# Fitting a helical minibinder to a plant cystatin-domain protein

A site that mixes oily side chains with charged ones poses a chemical problem: a binder has to cover the nonpolar surface without stranding polar groups away from water. The target here, a cystatin domain-containing protein from Kalanchoe fedtschenkoi, offered such a site, formed by a hydrophobic helix, a sheet bearing aromatic and polar residues, and nearby loops.

The target sequence: MNFKAQFILFLSLFARYVSGYIQDEKLDLNDVPKWIRIKNLQDPHVLTIARFAISQFDMETGSKLRFINVVTGYRQIIEGMNYRLIIRAEDCRAHTATNYEAFVYEQDAKQYKHLMYFRKALDDNSQE

The starting design, a three-helix minibinder of 64 residues: SLSLKELLSMLLKPAFRMADGSLKRKVFEAYEKLSNGEITLKEFAEEMEQIAKEAAEELEEEEQ

Modelled complex:
């Protein structure tokens, strides 16, 4: 049985284990930590996450985005750290600055980051 | 009993190492929904079961 097959079996067993615990003693397993607004958007680590998100997106899509600043963001401590950032960046081909939403998962050791998604943020400025 | 953090660590660490990008993406997309409060832990477990069933079916088809 290869690693993929072993993981599929584990996933099924994990799902059933968690479901059993929820039926018996639900409250402890439903305590998902809240998202906390990032007060210091100039925190060097926050900037590192934002630059990682852009770099990863550029590598995966062939885009050329230039980081400008973090507009706002939230963090959440579960397993490691989750970040949801609104990042302002310039598309170097279009010469326009746009806001992007990025979700980054970071493992505790800070040795690994995973870009969960990166997309243009919804923009209400066009209601005219 | 295990904490939510411990349970998720047991899942996410091997999921991160998964070479199958589709399976990895599905697990992490469900985790994103859980982290955002879009689904409950019960709903998350149900998604994991469904992902496992679909992936097992795909693996059997690949062996044909």
């Amino acid at each position: 049985m290869n690693f993929k097959a072993q993981f599929i079996l584990f996933l099924s067993l994990f799902a059933r284990y968690v479901s059993g615990y929820i039926q018996d003693e639900k409250l402890d397993l439903n305590d998902v930590p809240k998202w906390i607004r990032i007060k210091n958007l100039q925190d060097p680590h926050v900037l590192t996450i934002a630059r990682f998100a852009i770099s990863q997106f550029d590598m995966e899509t062939g885009s050329k985005l230039r980081f400008i600043n973090v507009v706002t963001g939230y963090r959440q401590i579960i397993e490691g750290m989750n970040y949801r950032l609104i990042i302002r960046a310039e598309d170097c081909r279009a010469h326009t600055a746009t806001n992007y939403e990025a979700f980054v998962y970071e493992q505790d050791a800070k040795q690994y980051k995973h870009l969960m998604y990166f997309r243009k943020a919804l923009d209400d400025n066009s209601q005219e | 009993s295990l904490s939510l953090k411990e349970l998720l660590s047991m899942l996410l660490k091997p999921a991160f190492r998964m070479a199958d990008g589709s399976l990895k993406r599905k697990v992490f997309e469900a985790y994103e929904k859980l982290s955002n409060g879009e689904i409950t832990l019960k709903e998350f477990a149900e998604e994991m079961e469904q992902i496992a069933k679909e992936a097992a079916e795909e693996l059997e088809e690949e062996e044909q």

All structures and binding outcomes described here came from computational prediction, not measurement. In each trial, a script mutated the parent sequence, meaning the best design up to that point.

## The first and third helices

Trial 1 combined Leu7→Ile and Phe16→Ile in the binder's first helix, and was predicted to be helpful. Position 7 kept target Val18 and traded target Tyr17 for Phe14. Binder Phe16 had rested against target Tyr112, whereas the smaller isoleucine also reached Tyr105, Gln107 and His114. The branched side chains may have fitted more closely, although neither was tested alone. Both entered the parent sequence.

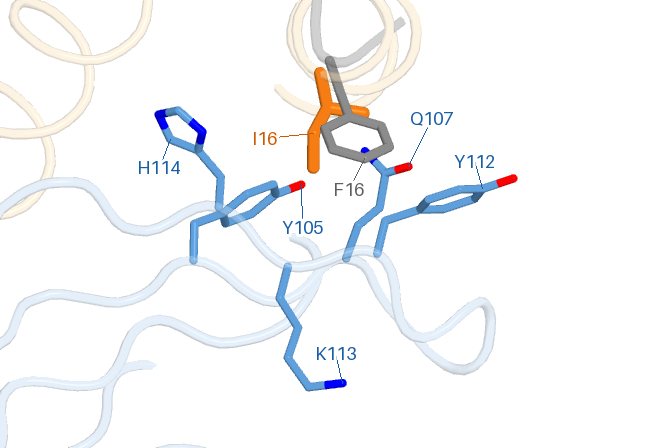
Phe16→Ile near target Tyr105, Gln107, Tyr112 and His114, with the old side chain gray, the new one orange and target residues blue. Throughout, dashed lines are the polar contacts of just the one model drawn; the description keeps to bonds found in a majority of the models.

Trial 2 made Leu41→Gln and Phe44→Tyr in the third helix, a pair predicted to be very harmful. Binder Leu41 had lain against target Val18 and Leu29, while binder Phe44 grazed target Phe14. The variant could not be placed reliably, so its contacts were unknown. Both mutations added polar groups beside a greasy surface, which plausibly offered them no hydrogen-bond partners.

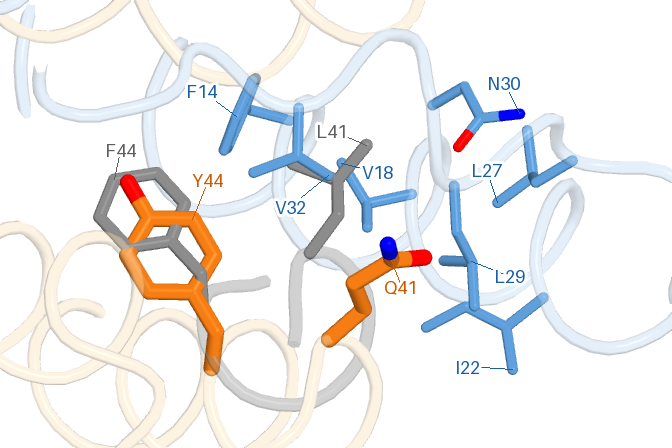
Leu41→Gln and Phe44→Tyr with target Phe14, Val18, Ile22 and Leu29.

In trial 3, the first-helix mutation Leu12→Lys was predicted to be severely harmful. The leucine had sat against target Tyr105. Lysine only brushed that ring and target Ile78 and Asn82, and the binder shifted its position. The likely difficulty was the cost of drawing a charged amine out of water into a largely nonpolar spot.

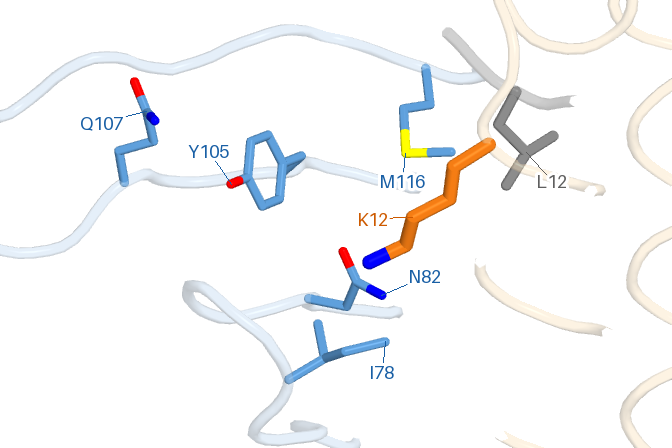
Leu12→Lys beside target Ile78, Asn82 and Tyr105.

Trial 4 introduced Leu4→Asn at the start of that helix, and the predicted effect was very harmful. Leucine had contacted target Ile78, but with asparagine no dependable binding arrangement emerged. A short, polar amide probably could not replace the hydrocarbon surface that leucine had supplied.

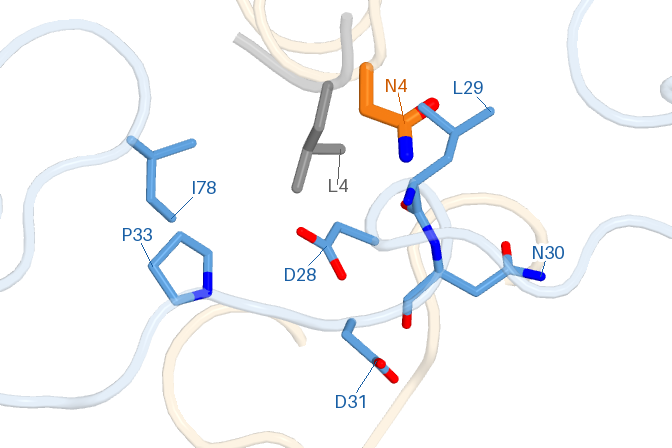
Leu4→Asn, with the variant laid onto the earlier design's pose, near target Leu29, Asp31, Pro33 and Ile78.

## Around the target's loops and helix

Trial 5 paired Lys5→Val with Ser9→His in the first helix and was predicted to be harmful. Valine kept the lysine's contacts with target Ile78 and Glu79, and histidine added a hydrogen bond to Glu79, which serine had simply touched. The contacts alone did not explain the decline, though removing a positive charge beside a glutamate might have contributed.

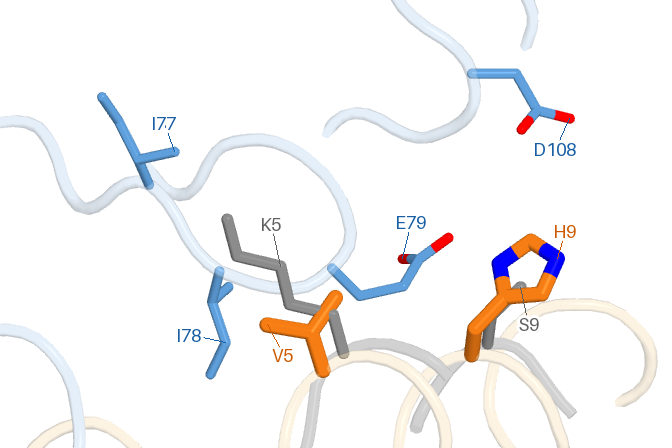
Lys5→Val and Ser9→His beside target Ile78 and Glu79.

For trial 6, Ala15→Phe in the first helix came with Lys24→Gln in the second, and the prediction was strongly harmful. Binder Ala15 had met target Phe7, and binder Lys24 had met target His114. No trustworthy complex was obtained afterward. A ring in place of a methyl group may have crowded the interface, but the loss of lysine could also have mattered.

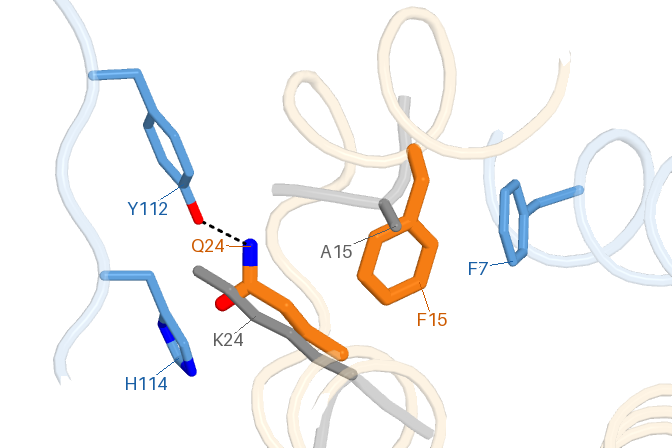
Lys24→Gln and Ala15→Phe with target Phe7, Tyr112 and His114.

Arg17→Lys in the binder's loop and Leu41→Phe in its third helix, tested in trial 7, were predicted to be harmful. Lysine settled against target Phe3, which arginine had only skimmed. Phenylalanine retained target Val18 and Leu29 and added Ile22. Both positions thus gained contact, leaving the setback without an evident cause.

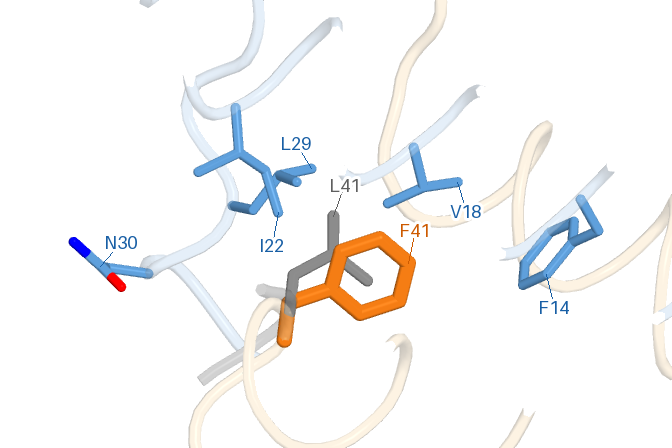
Leu41→Phe among target Val18, Ile22 and Leu29.

Trial 8 changed first-helix neighbours, Leu4→Arg and Lys5→Asn, with a harmful predicted result. Where leucine had pressed against target Ile78, arginine made only glancing contact with it and with target Leu27, Leu29 and Asp31. Asparagine stayed against target Ile78 and Glu79 and hydrogen-bonded to their backbone. Those bonds, or arginine's longer hydrocarbon stem, might explain why this variant suffered less than Leu4→Asn.

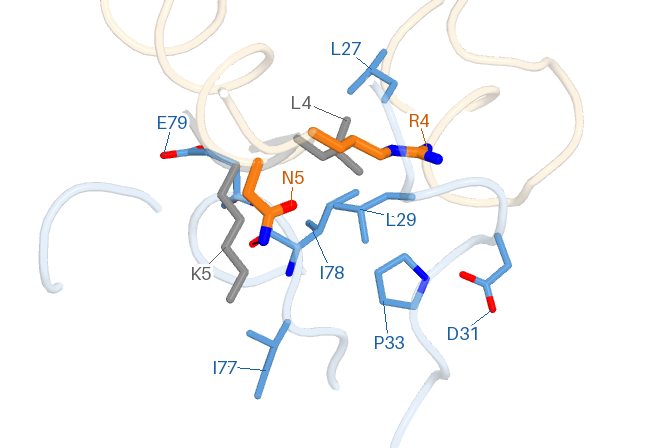
Lys5→Asn and Leu4→Arg near target Leu27, Leu29, Asp31, Ile78 and Glu79.

Trial 9 tested Pro14→Leu alone, late in the first helix, and it was predicted to be harmful. Proline had touched target Phe7, and leucine extended to Phe3 and Phe10 as well. Elsewhere, however, binder Phe28 and Tyr31 both lost target Tyr105. Proline restricts the backbone, so it may have maintained a shape that suited the wider interface.

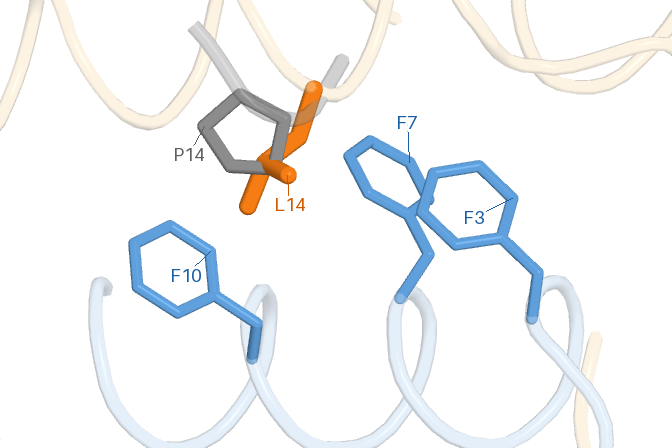
Pro14→Leu with target Phe3, Phe7 and Phe10.

## The target's sheet and the binder's connecting loop

Trial 10 brought together Leu12→Phe in the first helix and Gly21→Ile in the second, and was predicted to be helpful. Leucine had engaged only target Tyr105, while phenylalanine spread across Ile78, Asn82, Phe103 and Tyr105. Isoleucine reached target Glu60, where glycine had made no lasting contact. A broad ring plausibly suited this aromatic part of the sheet, though the trial did not separate the mutations. Both were carried forward.

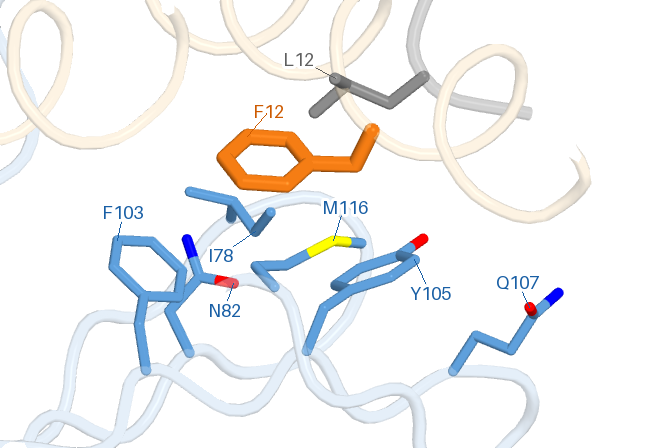
Leu12→Phe beside target Ile78, Asn82, Phe103 and Tyr105.

In trial 11, the loop mutation Ala19→Pro was predicted to be harmless, leaving the design about level. Alanine had lacked a consistent partner, and proline met target Phe3, Lys4 and Phe7. Meanwhile, binder Pro14 and Ala15 lost their hold on Phe7, so the gains and losses may have cancelled. The parent sequence kept alanine.

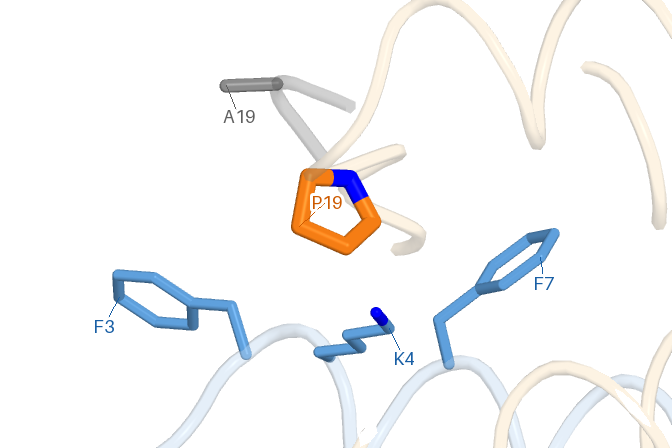
Ala19→Pro, with the old binder laid onto the new pose, near target Phe3, Lys4 and Phe7.

Trial 12 joined Lys5→Glu to the reversal Phe12→Leu, a combination predicted to be highly harmful. Binder position 12 fell back to touching target Tyr105 alone. Position 5 kept target Ile78 but exchanged Pro33 for Glu79, bringing like charges together. Reduced coverage of the sheet and charge repulsion were both reasonable explanations.

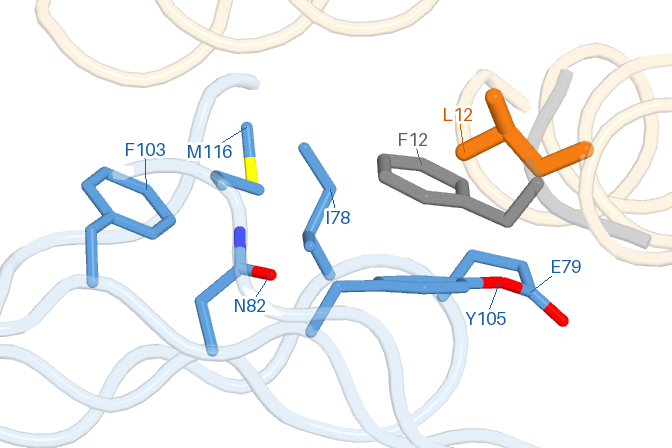
Phe12→Leu with target Ile78, Asn82, Phe103 and Tyr105.

## Across the helical bundle

Trial 13 placed Leu8→Lys in the first helix and Glu49→Met in the third, and was predicted to be very harmful. Binder Leu8 had lightly touched target Phe14, Val32 and Pro33, and binder Glu49 had just reached target Ala15. The variant's placement was too uncertain to interpret. A charge in the leucine's nonpolar surroundings was a plausible cause, but methionine could not be excluded.

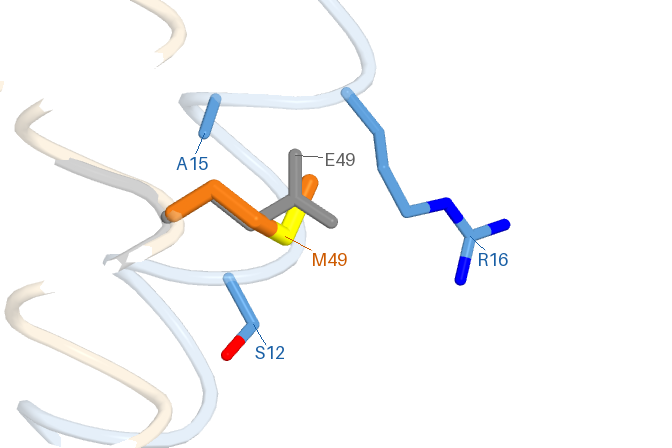
Glu49→Met, with the variant laid onto the earlier design's pose, near target Ser12, Ala15 and Arg16.

Lys5→Leu and Glu49→Asp followed in trial 14, and the prediction was again severely harmful. Leucine preserved the contacts with target Pro33 and Ile78, and aspartate grazed target Ala15 as glutamate had. Binder Met48 and Ile51 lost target Leu11, but contacts at the mutated positions did not account for so large a drop. The missing positive charge or aspartate's weaker preference for helices may have played a part.

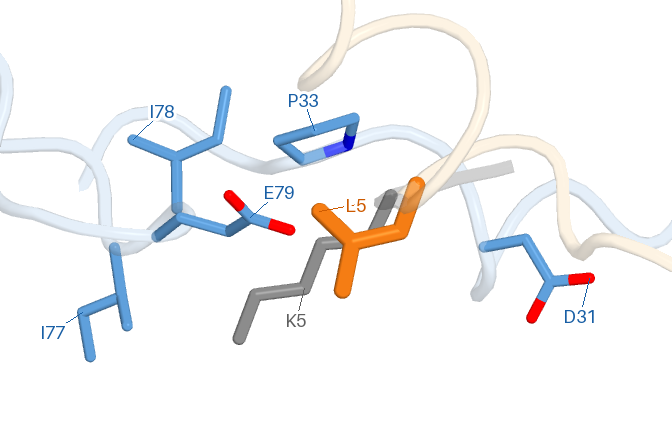
Lys5→Leu beside target Pro33, Ile78 and Glu79.

In trial 15, Ser9→Ile in the first helix and Phe28→Arg in the second were together predicted to be strongly harmful. Serine had hydrogen-bonded to the backbone of target Glu79, and phenylalanine had covered target Met116 and Tyr117. The variant found no convincing position on the target. Isoleucine lacked the hydroxyl for that bond, and arginine brought charge to a hydrophobic contact, so either could have been responsible.

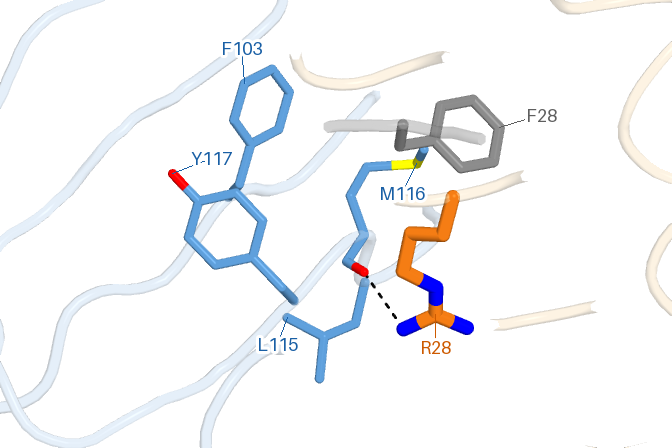
Phe28→Arg near target Phe103, Met116 and Tyr117.

## Along the target's amino-terminal helix

Trial 16 made the single third-helix mutation Ala45→Val, which was predicted to be helpful. Alanine had contacted target Val18, and valine spanned both Val18 and target Ala15. Its extra methyl groups probably filled a small nonpolar gap, although contacts elsewhere also rearranged, with binder Ile7 regaining target Phe14. Valine became part of the parent sequence.

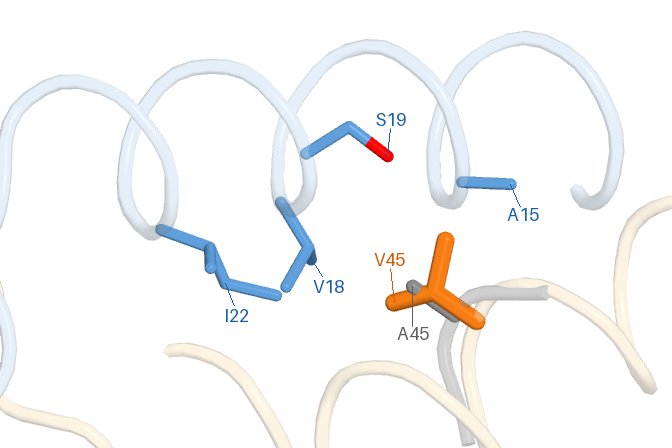
Ala45→Val with target Ala15, Val18, Ser19 and Ile22.

Trial 17 repeated Ala19→Pro on this updated parent sequence, where it was predicted to be harmful. Alanine again had no steady partner, but proline now only skimmed target Phe3 and Lys4, and binder Ser9 lost its hydrogen bond to the backbone of target Glu79. This time proline apparently gained too little to offset the disturbance elsewhere.

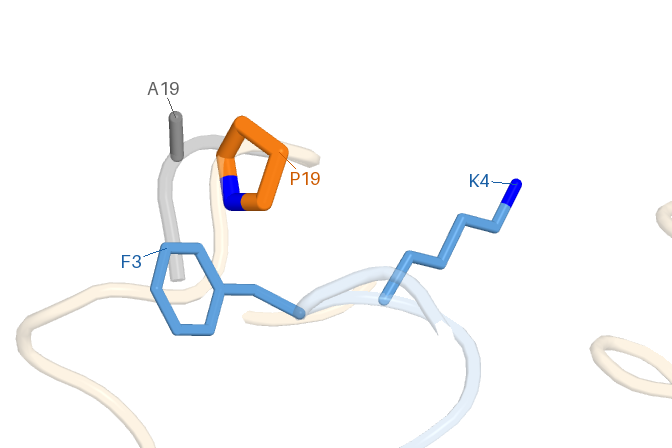
Ala19→Pro beside target Phe3 and Lys4.

Trial 18 altered the same loop with Arg17→Lys and Met18→Ile, and the predicted effect was harmful. Lysine lay against target Phe3, just as arginine had. Isoleucine kept methionine's contact with target Phe7 but swapped Lys4 for Phe3. Flexible methionine may have followed this surface better, though its role was not isolated.

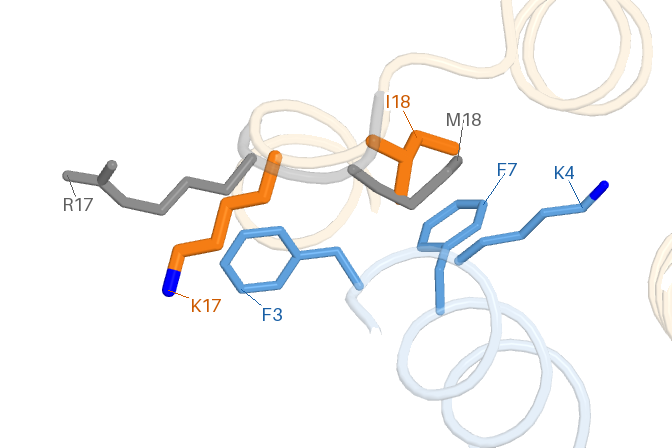
Met18→Ile and Arg17→Lys with target Phe3, Lys4 and Phe7.

## The whole interface

The best design was the one from trial 16, carrying Leu7→Ile, Leu12→Phe, Phe16→Ile, Gly21→Ile and Ala45→Val. It was predicted to be far better than the starting design, and its interface was modelled with confidence.

Its sequence: SLSLKEILSMLFKPAIRMADISLKRKVFEAYEKLSNGEITLKEFVEEMEQIAKEAAEELEEEEQ

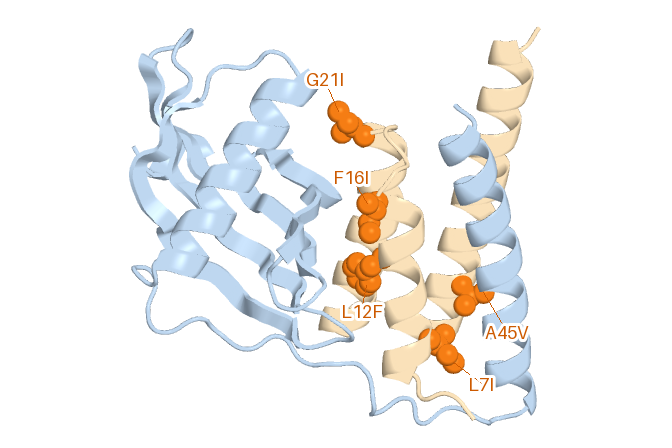
The final complex, with the target pale blue, the binder pale orange and side chains that differ from the start shown as orange spheres.

The predictions favored a broad hydrophobic face with side chains sized to their surroundings. On the target's sheet, that meant an aromatic ring at binder position 12 against Phe103 and Tyr105, isoleucine at 16 against His114, and phenylalanine at 28 against Met116 and Tyr117. Binder Ile7, Leu41 and Val45 followed the target's long helix, while Pro14, a small Ala15 and Met18 gathered around target Phe7. Binder Leu4 supplied a nonpolar contact with the target loop around Val32, and Ile21 reached target Glu60. Of the retained mutations, only Ala45→Val was tested alone.

The favored polar pattern kept binder Lys5 beside target Pro33 and Ile78, and the hydroxyl of binder Ser9 at the backbone of target Glu79. Every variant that replaced Lys5 fared worse, although each carried a second mutation. Salt bridges from binder Asp20 and Glu62 to target Lys4, and from binder Glu29 and Glu32 to target Arg119, appeared in the final model but were never probed directly.

The predictions argued against polar or charged replacements at binder positions 4 and 12 and, on the weaker evidence of paired mutations, at 8, 28 and 41. They also discouraged replacing Pro14 or remodelling the connecting loop. Extra contact was not enough by itself: the favored designs added nonpolar surface at selected places while keeping the polar residues around it.